The starting design is an antibody Fv modelled against a bacterial protein containing an RNA polymerase sigma factor 70 region 4 type 2 domain. It sits on a largely helical surface, with heavy CDR-H2 supplying most of the contacts. All structures and binding effects here are computed rather than measured, and may be mistaken.

Target sequence: MRNKAQYSLDCDDGIEYSACQHEPSPQELLERKELFYHLWNALNSLPEVQGVRVEAHLILGKSYTRIAKEQGADRSAVRRSVKRGKTAMKKYLKKVL

Starting design: VH: QVQLQESGPGLVKPSETLSLTCTVSGSSPDYQAWHWVRQPPGKGLEGLGVIMRAGYVLYNSALMSRVTISKDNSKSQVSLKMSSLTAADTAVYYCARQDDYPNENVWGQGTTVTVSS VL: DIQMTQSPSSLSASLGDRVTISCSASQGAAKPVNWYQQKPDGTVKLLIYYPSNWSSGVPSRFSGSGSGTDYTLTISSLQPEDIATYYCQQNYNPPGTFGGGTKLEIK

The predicted pose of the binder on its target:
Amino acid sequence: MRNKAQYSLDCDDGIEYSACQHEPSPQELLERKELFYHLWNALNSLPEVQGVRVEAHLILGKSYTRIAKEQGADRSAVRRSVKRGKTAMKKYLKKVL
Amino acid sequence: QVQLQESGPGLVKPSETLSLTCTVSGSSPDYQAWHWVRQPPGKGLEGLGVIMRAGYVLYNSALMSRVTISKDNSKSQVSLKMSSLTAADTAVYYCARQDDYPNENVWGQGTTVTVSS
Amino acid sequence: DIQMTQSPSSLSASLGDRVTISCSASQGAAKPVNWYQQKPDGTVKLLIYYPSNWSSGVPSRFSGSGSGTDYTLTISSLQPEDIATYYCQQNYNPPGTFGGGTKLEIK
């Protein structure tokens, strides 16, 4: 039996490649909606500056250096802020899942 | 005190692109989520999209091929662009700011857009 | 997408009456449901969020409740300034979906 689970977990940006076919079940579609709702609320639960940095890094794909330049902040401070924000989001997500 | 003011052309021809701005005074558009909402004549409210704190945008899926939302912190502006206008796009357009505490939404006064030949 | 069916579409009541407005979601689950007031001049304000919390400065006569698919906004004693159109909104999938509105008039 071919292993469809290993087809590609990174298809989000590569959907244009037909080899990245993963057809989600109805339950998986519901879980993706649920995860997005929880992700949205987890980001909003963070302090303003920390939330911006986490969104910029995790969702928009910006480097710590780019975020620091845009905010007039120290790169190391941005990195620590994102790390703490990710930890806080994990705690939030554990409580709601 | 934060105040929101929508501005735009008022009258636009079909097939053209609508450009609206929401000018923010008393606060930067950084660090806040902003919504665009419209209301066609005699109808209810319809959300067009939200731009998140850092600039990620979540669009109304029915309109996402035609709508672009952006922020410009240097101008204290949040913008909406909508292409391929039809008469069905005639509406009052609102911007709204979503605050985290106590989870308030501050709305602008709205600007009327008429799409007509 | 989650659709919100709001009823009634219009309502006429006397001062002091208890008024109830209903909103039904097409899908259940944990849902941040909001209620908005739109005054006749077009001014929009958030009244209730998630679905029973008051926005700042909202009079105590307004209350929200509900879970699953069914939500209500209640005005315990109708006042003259409550003339408005009321909208529910699900915000489960941003940017969110509004109900069709309930236009409230005073007899």
């Amino acid at each position: 039996m071919r292993n469809k689970a290993q087809y590609s977990l990174d298809c989000d940006d590569g959907i244009e490649y037909s080899a990245c076919q993963h057809e989600p079940s109805p339950q998986e579609l519901l879980e993706r909606k649920e995860l997005f709702y929880h992700l949205w609320n987890a980001l909003n639960s963070l302090p303003e500056v920390q939330g911006v940095r986490v969104e910029a890094h995790l969702i928009l794909g910006k480097s710590y250096t780019r975020i620091a330049k845009e905010q007039g902040a120290d790169r190391s401070a941005v990195r620590r802020s994102v790390k703490r924000g990710k930890t806080a989001m994990k705690k939030y997500l554990k409580k709601v899942l | 005190q934060v105040q929101l003011q929508e501005s735009g052309p008022g009258l636009v021809k079909p097939s053209e692109t609508l450009s609206l701005t929401c000018t923010v005074s008393g606060s930067s558009p950084d660090y806040q989520a902003w919504h665009w909402v419209r209301q066609p004549p005699g109808k209810g409210l319809e959300g067009l999209g939200v731009i998140m704190r850092a600039g990620y945008v979540l669009y109304n899926s029915a309109l996402m091929s035609r709508v672009t939302i952006s922020k410009d912190n240097s101008k204290s502006q949040v913008s909406l662009k909508m292409s391929s206008l039809t008469a069905a796009d005639t509406a009052v357009y609102y911007c709204a700011r979503q605050d985290d505490y106590p989870n308030e939404n501050v709305w602008g006064q709205g600007t009327t857009v008429t799409v007509s030949s | 997408d989650i659709q919100m069916t709001q009823s009634p579409s219009s309502l006429s009541a006397s001062l002091g009456d208890r008024v109830t407005i209903s909103c039904s979601a097409s899908q259940g689950a944990a849902k941040p449901v909001n209620w908005y007031q739109q005054k006749p001049d077009g001014t929009v304000k958030l009244l209730i969020y998630y679905p029973s919390n008051w926005s700042s400065g909202v009079p105590s006569r307004f209350s929200g409740s509900g879970s699953g698919t069914d939500y209500t906004l209640t005005i315990s004693s109708l006042q003259p300034e409550d003339i408005a159109t009321y909208y529910c909104q699900q915000n489960y999938n941003p940017p969110g979906t509004f109900g069709g509105g309930t236009k409230l008039e005073i007899k």

Numbering runs sequentially along each chain. Binder residues are marked heavy or light, and unmarked residues are the target's. Heavy CDR-H2 spans W40 and E55, heavy CDR-H1 touches E48 and V52, and the light chain rests against F36, Y37 and W40. Each step is compared with the parent sequence, the best design so far.

## Step 1: Heavy 58 and 100, light 92

The substitutions are heavy L58→Y, heavy D100→R and light Y92→F, and the predicted verdict is a gain. The aspartate had no steady contact, whereas heavy R100 hydrogen-bonds to the backbone of S45 and L46 and lies against P47. Arginine's reach and multiple donors suit exposed carbonyls. Heavy Y58 keeps the leucine's contacts with F36 and W40, while light F92 trades E34 and Y37 for H38. The three share the credit and enter the parent sequence.

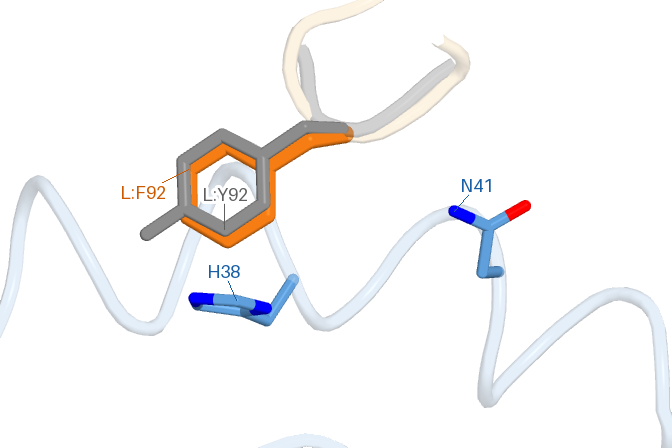
Light Y92→F near H38 and N41, with the old binder laid onto the new pose, the old side chain gray, the new one orange and target residues blue. The close-ups each come from a single predicted structure, whose polar contacts are dashed; the text counts only contacts that most of the models share.

## Step 2: Heavy 56

The takeaway for heavy Y56→T is that predicted binding improves. The tyrosine lay across E55, I59 and L60. Threonine gives up L60 but meets K33 and adds a side-chain hydrogen bond to E55 alongside the backbone one. A short hydroxyl-bearing residue appears to suit this carboxylate, even though heavy Y58 leaves F36 and W40. The substitution is carried forward.

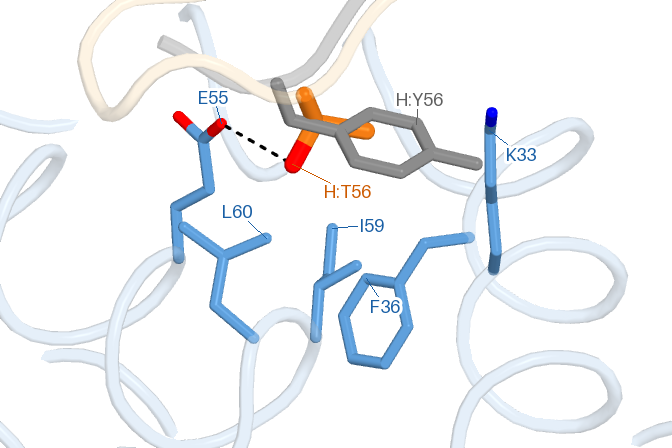
Heavy Y56→T among K33, F36, E55, I59 and L60.

## Step 3: Heavy 31, light 32 and 94

Together, heavy Y31→T, light P32→L and light P94→K are expected to weaken the interaction. Heavy T31 keeps E48 but loses V49 and V52. Light L32 reaches N41 and V96, and light K94 makes backbone hydrogen bonds to Y37 and W40 while losing the proline's packing on W40. Lost nonpolar contact may outweigh these additions, and the parent sequence stays.

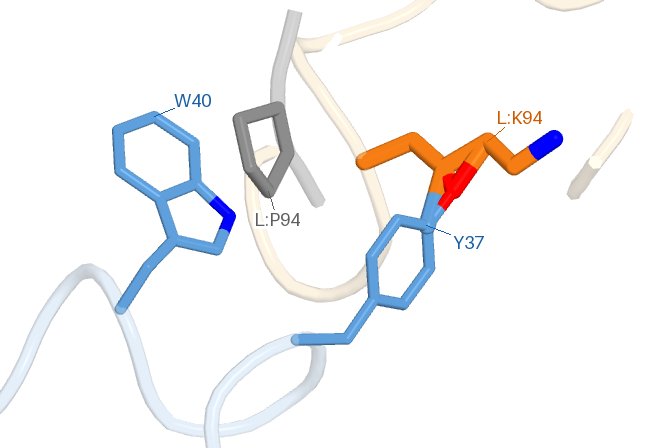
Light P94→K beside Y37 and W40.

## Step 4: Heavy 56, light 93 and 94

For heavy T56→Y, light N93→T and light P94→K, the computed verdict is a large loss. The pose shifts, the side-chain bond from heavy 56 to E55 disappears, and light 93 loses both Y37 and its hydrogen bond to H38. Light K94 retains only W40. Undoing step 2 probably explains part of the decline.

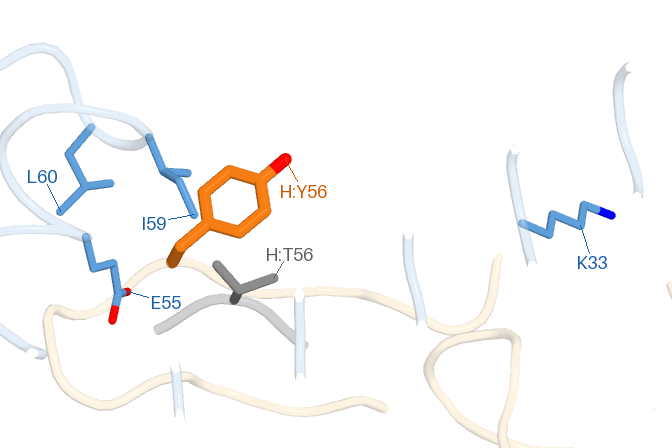
Heavy T56→Y with K33, E55, I59 and L60.

## Step 5: Heavy 31

With heavy Y31→G, predicted binding holds about steady. The ring covered E48, V49 and V52, while glycine only grazes this patch, and heavy Q32 gains a hydrogen bond to E48. The ring's packing seems dispensable or easily compensated. The parent sequence keeps tyrosine.

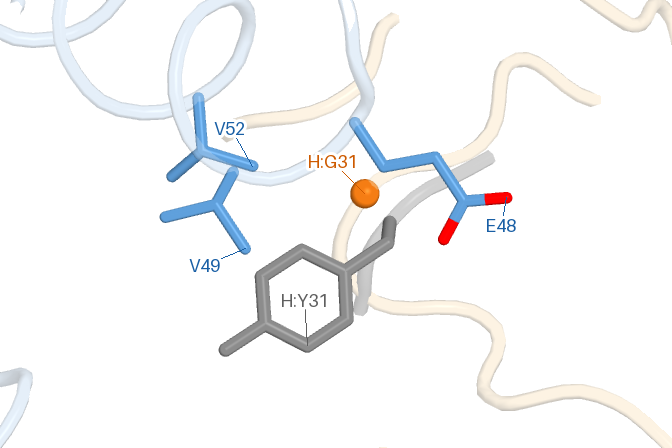
Heavy Y31→G next to E48, V49 and V52.

## Step 6: Heavy 53, light 93 and 94

Heavy R53→F, light N93→G and light P94→S greatly weaken the modelled interaction. The arginine hydrogen-bonded to the backbone of L43, N44 and L46, which a phenyl ring cannot do, and heavy F53 settles against W40 and N44. Both light positions leave Y37 and merely brush F36 as the pose moves. With both chains disturbed, no single substitution can be blamed.

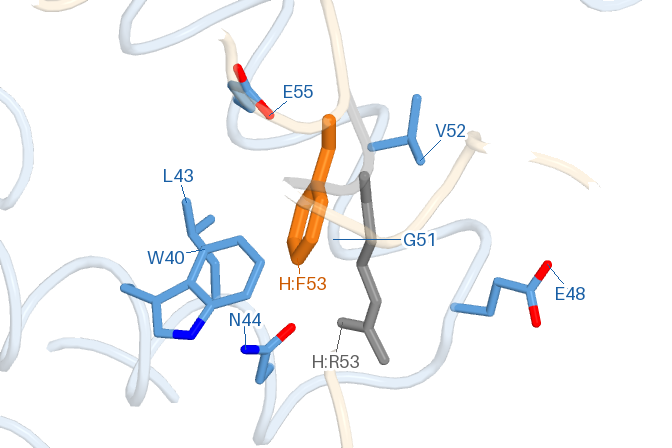
Heavy R53→F amid W40, L43, N44, E48, G51, V52 and E55.

## Step 7: Heavy 53 and 100, light 94

The predicted verdict on heavy R53→K, heavy R100→T and light P94→A is a loss. Lysine keeps the charge and bonds to N44, but does not reproduce the arginine's backbone network. Heavy T100 touches N44 instead of S45 through P47, and light A94 moves from Y37 and W40 to F36 in a shifted pose. Charge alone does not seem to preserve the arrangement.

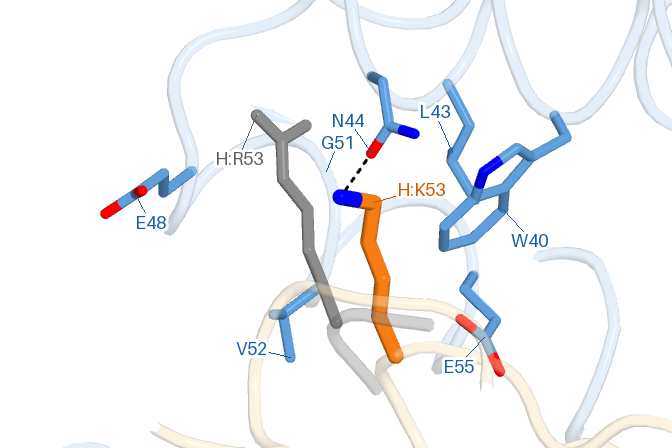
Heavy R53→K with W40, L43, N44, E48 and E55.

## Step 8: Heavy 98 and 100, light 32

Under heavy Q98→A, heavy R100→N and light P32→G, predicted binding deteriorates sharply. Heavy 98 leaves W40, heavy 100 loses its bonds to S45 and L46, and light 32 remains marginal. The pose shifts, and light N91 loses backbone bonds to W40 and N41. The shorter CDR-H3 side chains probably cannot span the gap.

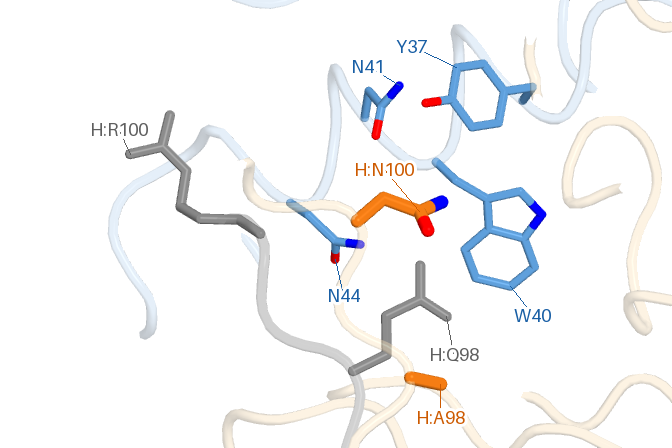
Heavy R100→N and Q98→A near Y37, W40, N41 and N44, with the old binder laid onto the new pose.

## Step 9: Light 92

Light F92→L on its own is expected to weaken the interaction. The backbone hydrogen bond from this position to W40 disappears, as does that from light N91, and leucine lies against K33 and E34 in an altered pose. Since the lost bonds are main-chain ones, the phenylalanine may act indirectly, by positioning the loop.

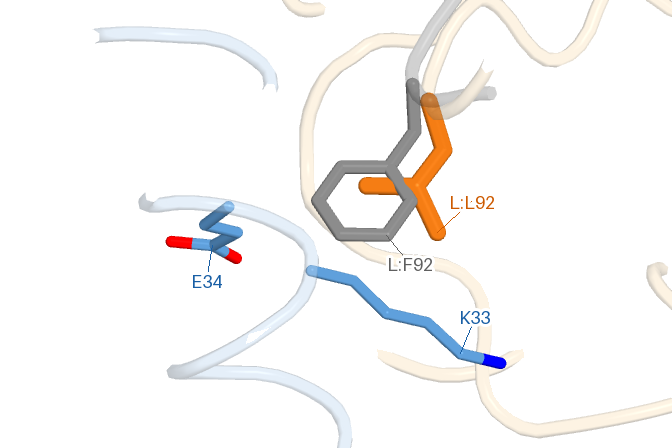
Light F92→L by K33 and E34, with the old binder laid onto the new pose.

## Step 10: Heavy 31 and 58, light 92

For heavy Y31→N, heavy Y58→L and light F92→I, the computed verdict is a loss. Light I92 repeats the leucine's move to K33 and E34, again with a shifted pose. In the parent sequence, heavy Y58 hydrogen-bonds to the backbone of K33 and Y37. Leucine has no hydroxyl and returns to F36 and W40. Heavy N31 gives up V49, probably a minor cost given step 5.

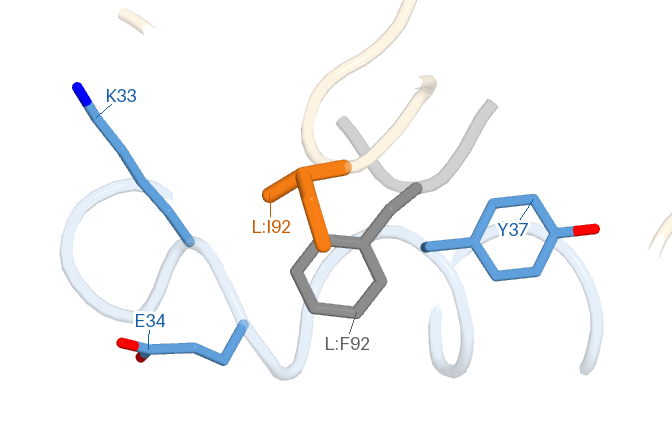
Light F92→I near K33, E34 and Y37, with the old binder laid onto the new pose.

## Step 11: Heavy 30, light 30 and 32

The takeaway for heavy D30→S, light A30→Y and light P32→Q is that predicted binding improves. Light Y30 reaches L97, which alanine did not, and light Q32 turns a glancing contact with N41 into a hydrogen bond while touching V96. Heavy Q98 also bonds to N41, whose amide can both donate and accept. Heavy 30 still only grazes V52, though removing its charge may help near the acidic E48. Their shares are unresolved, and all three join the parent sequence.

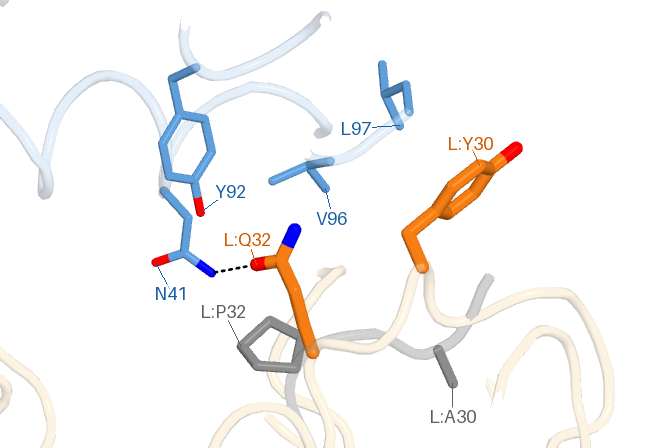
Light P32→Q and A30→Y with the target's N41, Y92, V96 and L97.

## Step 12: Heavy 31 and 102, light 93

Heavy Y31→L, heavy P102→N and light N93→Q weaken the modelled interaction. Heavy 31 still touches E48, and heavy N102 gains W40 and a hydrogen bond to N41. Light Q93 keeps Y37 but loses the bond to H38, perhaps because its amide sits one carbon farther out.

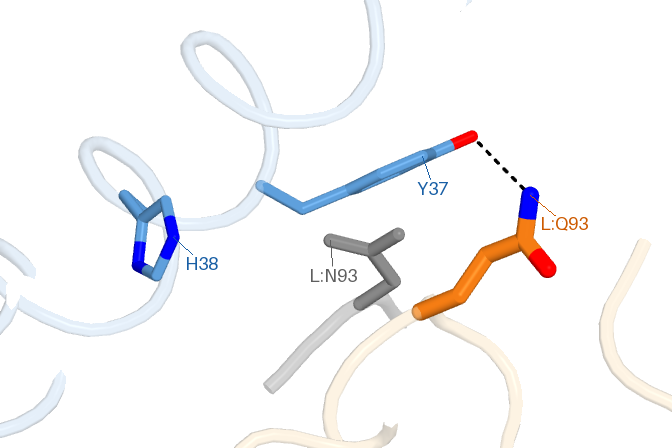
Light N93→Q beside Y37 and H38.

## Step 13: Heavy 102

For heavy P102→N alone, the predicted verdict is a loss. Proline made no steady contact, while asparagine again meets W40 and bonds to N41, and light Q32 leaves V96. The contacts do not readily explain the result. Proline may help by stiffening CDR-H3.

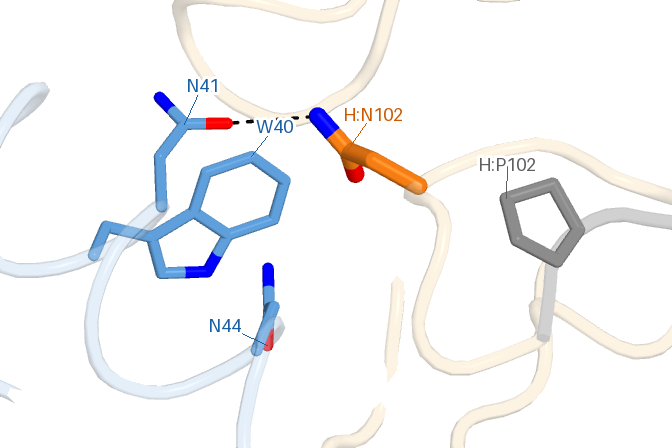
Heavy P102→N near W40, N41 and N44, with the old binder laid onto the new pose.

## Step 14: Heavy 58

With heavy Y58→R, predicted binding deteriorates. Tyrosine lay against K33 and Y37 and bonded to the K33 backbone, whereas arginine touches only F36. Like leucine in step 10, it misses these contacts, suggesting that the position benefits from a ring tipped with a hydroxyl.

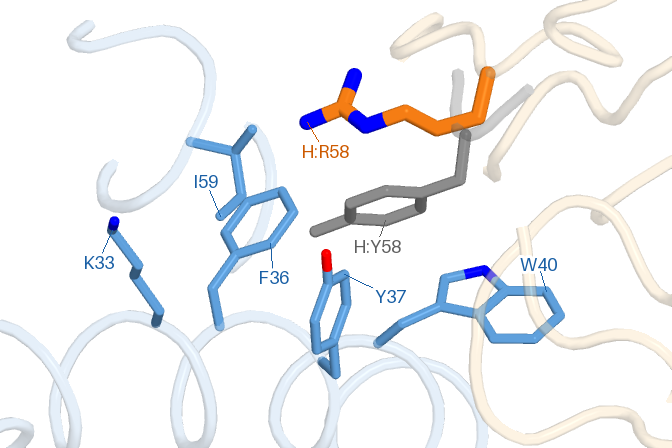
Heavy Y58→R among K33, F36, Y37, W40 and I59.

## Step 15: Heavy 55 and 98, light 94

Heavy G55→H, heavy Q98→W and light P94→V are expected to weaken the interaction greatly. Heavy 55 loses its backbone bond to E55, heavy 98 loses W40 and N41, and light 94 exchanges Y37 and W40 for F36. The pose shifts and CDR-H2 releases K33. The added bulk may not fit these closely seated loops.

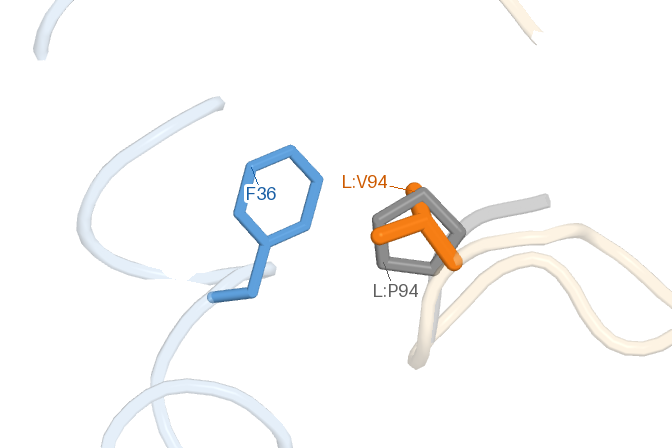
Light P94→V beside F36, with the old binder laid onto the new pose.

## Step 16: Heavy 57, 98 and 100

The computed verdict on heavy V57→D, heavy Q98→T and heavy R100→S is a loss. Heavy 57 loses its backbone bond to K33, heavy T98 has no steady partner, and heavy S100 no longer bonds to S45 or L46. As in step 8, small CDR-H3 residues appear to lack the reach.

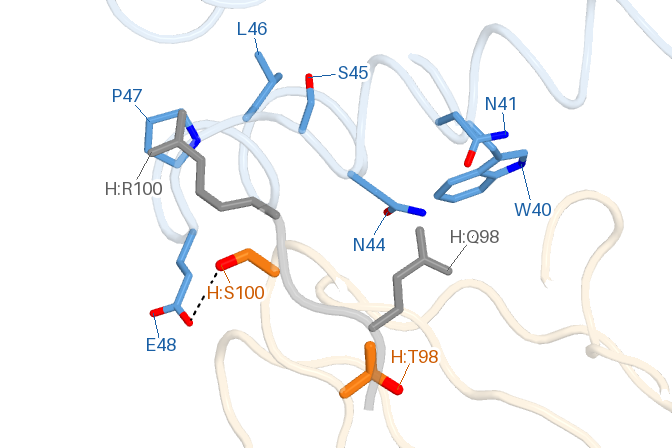
Heavy R100→S and Q98→T facing W40, N41 and N44 through E48.

## Step 17: Heavy 31 and 52, light 30

Under heavy Y31→R, heavy M52→Q and light Y30→W, predicted binding deteriorates. Heavy R31 touches E48 without forming a salt bridge. Heavy Q52 trades the methionine's contact with L43 for hydrogen bonds to N44 and the W40 backbone. Light W30 keeps L97, spreads over E23 through P26 and L29, and bonds to E23. The broader contact leaves the decline unexplained, although burying a polar amide at heavy 52 could be costly.

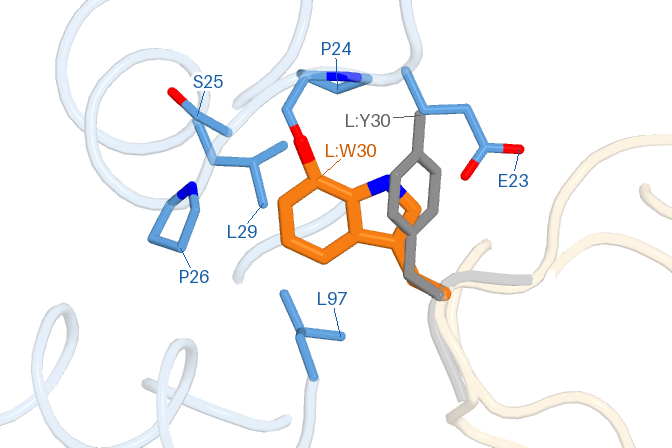
Light Y30→W with E23, P24, S25, P26, L29 and L97, the old binder laid onto the new pose.

## Step 18: Heavy 31, 33 and 53

Heavy Y31→Q, heavy A33→V and heavy R53→F leave the predicted interaction about the same. Heavy Q31 loses E48, while heavy V33 makes firmer contact with N44. Heavy F53 lacks the arginine's side-chain bonds but nestles against L43, N44, E48, G51 and V52, keeping the backbone bond to E55. Packing can apparently replace hydrogen bonding in this context, so phenylalanine need not be the cause of the loss in step 6. The parent sequence is retained.

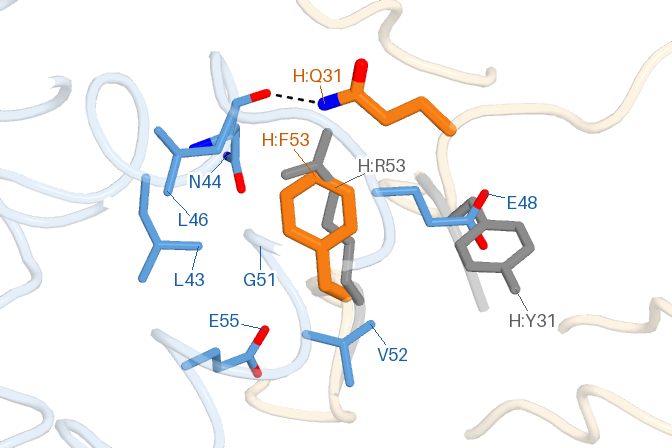
Heavy R53→F and Y31→Q around L43, N44, L46, E48, G51, V52 and E55.

## The resulting design and its target

The best design comes from step 11. It carries heavy D30→S, Y56→T, L58→Y and D100→R, with light A30→Y, P32→Q and Y92→F. It is predicted to bind far better than the start, and its interface is modelled with confidence.

Final design: VH: QVQLQESGPGLVKPSETLSLTCTVSGSSPSYQAWHWVRQPPGKGLEGLGVIMRAGTVYYNSALMSRVTISKDNSKSQVSLKMSSLTAADTAVYYCARQDRYPNENVWGQGTTVTVSS VL: DIQMTQSPSSLSASLGDRVTISCSASQGAYKQVNWYQQKPDGTVKLLIYYPSNWSSGVPSRFSGSGSGTDYTLTISSLQPEDIATYYCQQNFNPPGTFGGGTKLEIK

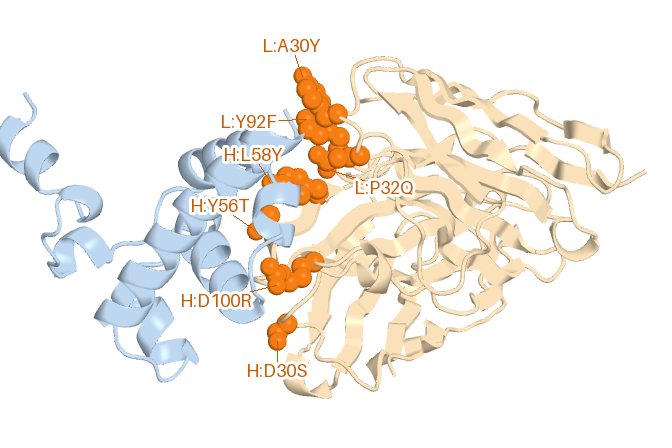
The whole final complex, with the target pale blue, the binder pale orange and side chains that differ from the start as orange spheres.

The predictions favor a binder that surrounds W40, using heavy V50, M52 and Q98 and light N91 and P94, while the backbone of heavy 53 through 56 grips E55. Single substitutions support a short hydroxyl-bearing threonine at heavy 56, tyrosine at heavy 58, phenylalanine at light 92 and proline at heavy 102. Heavy 31 tolerates losing its side chain.

Less directly, from combined substitutions, they favor a long hydrogen-bond donor at heavy 100 for the S45 and L46 backbone, glutamines at heavy 98 and light 32 for N41, asparagine at light 93 for H38, and tyrosine at light 30 against L97. Heavy 53 suits arginine, though phenylalanine can serve in some company.

The changes to avoid are branched aliphatic residues at light 92 and, more tentatively, shortening heavy 98 or 100, adding bulk at heavy 55, or replacing light P94. Every shift in pose accompanies weaker predicted binding, and extra contacts alone are no assurance of a gain.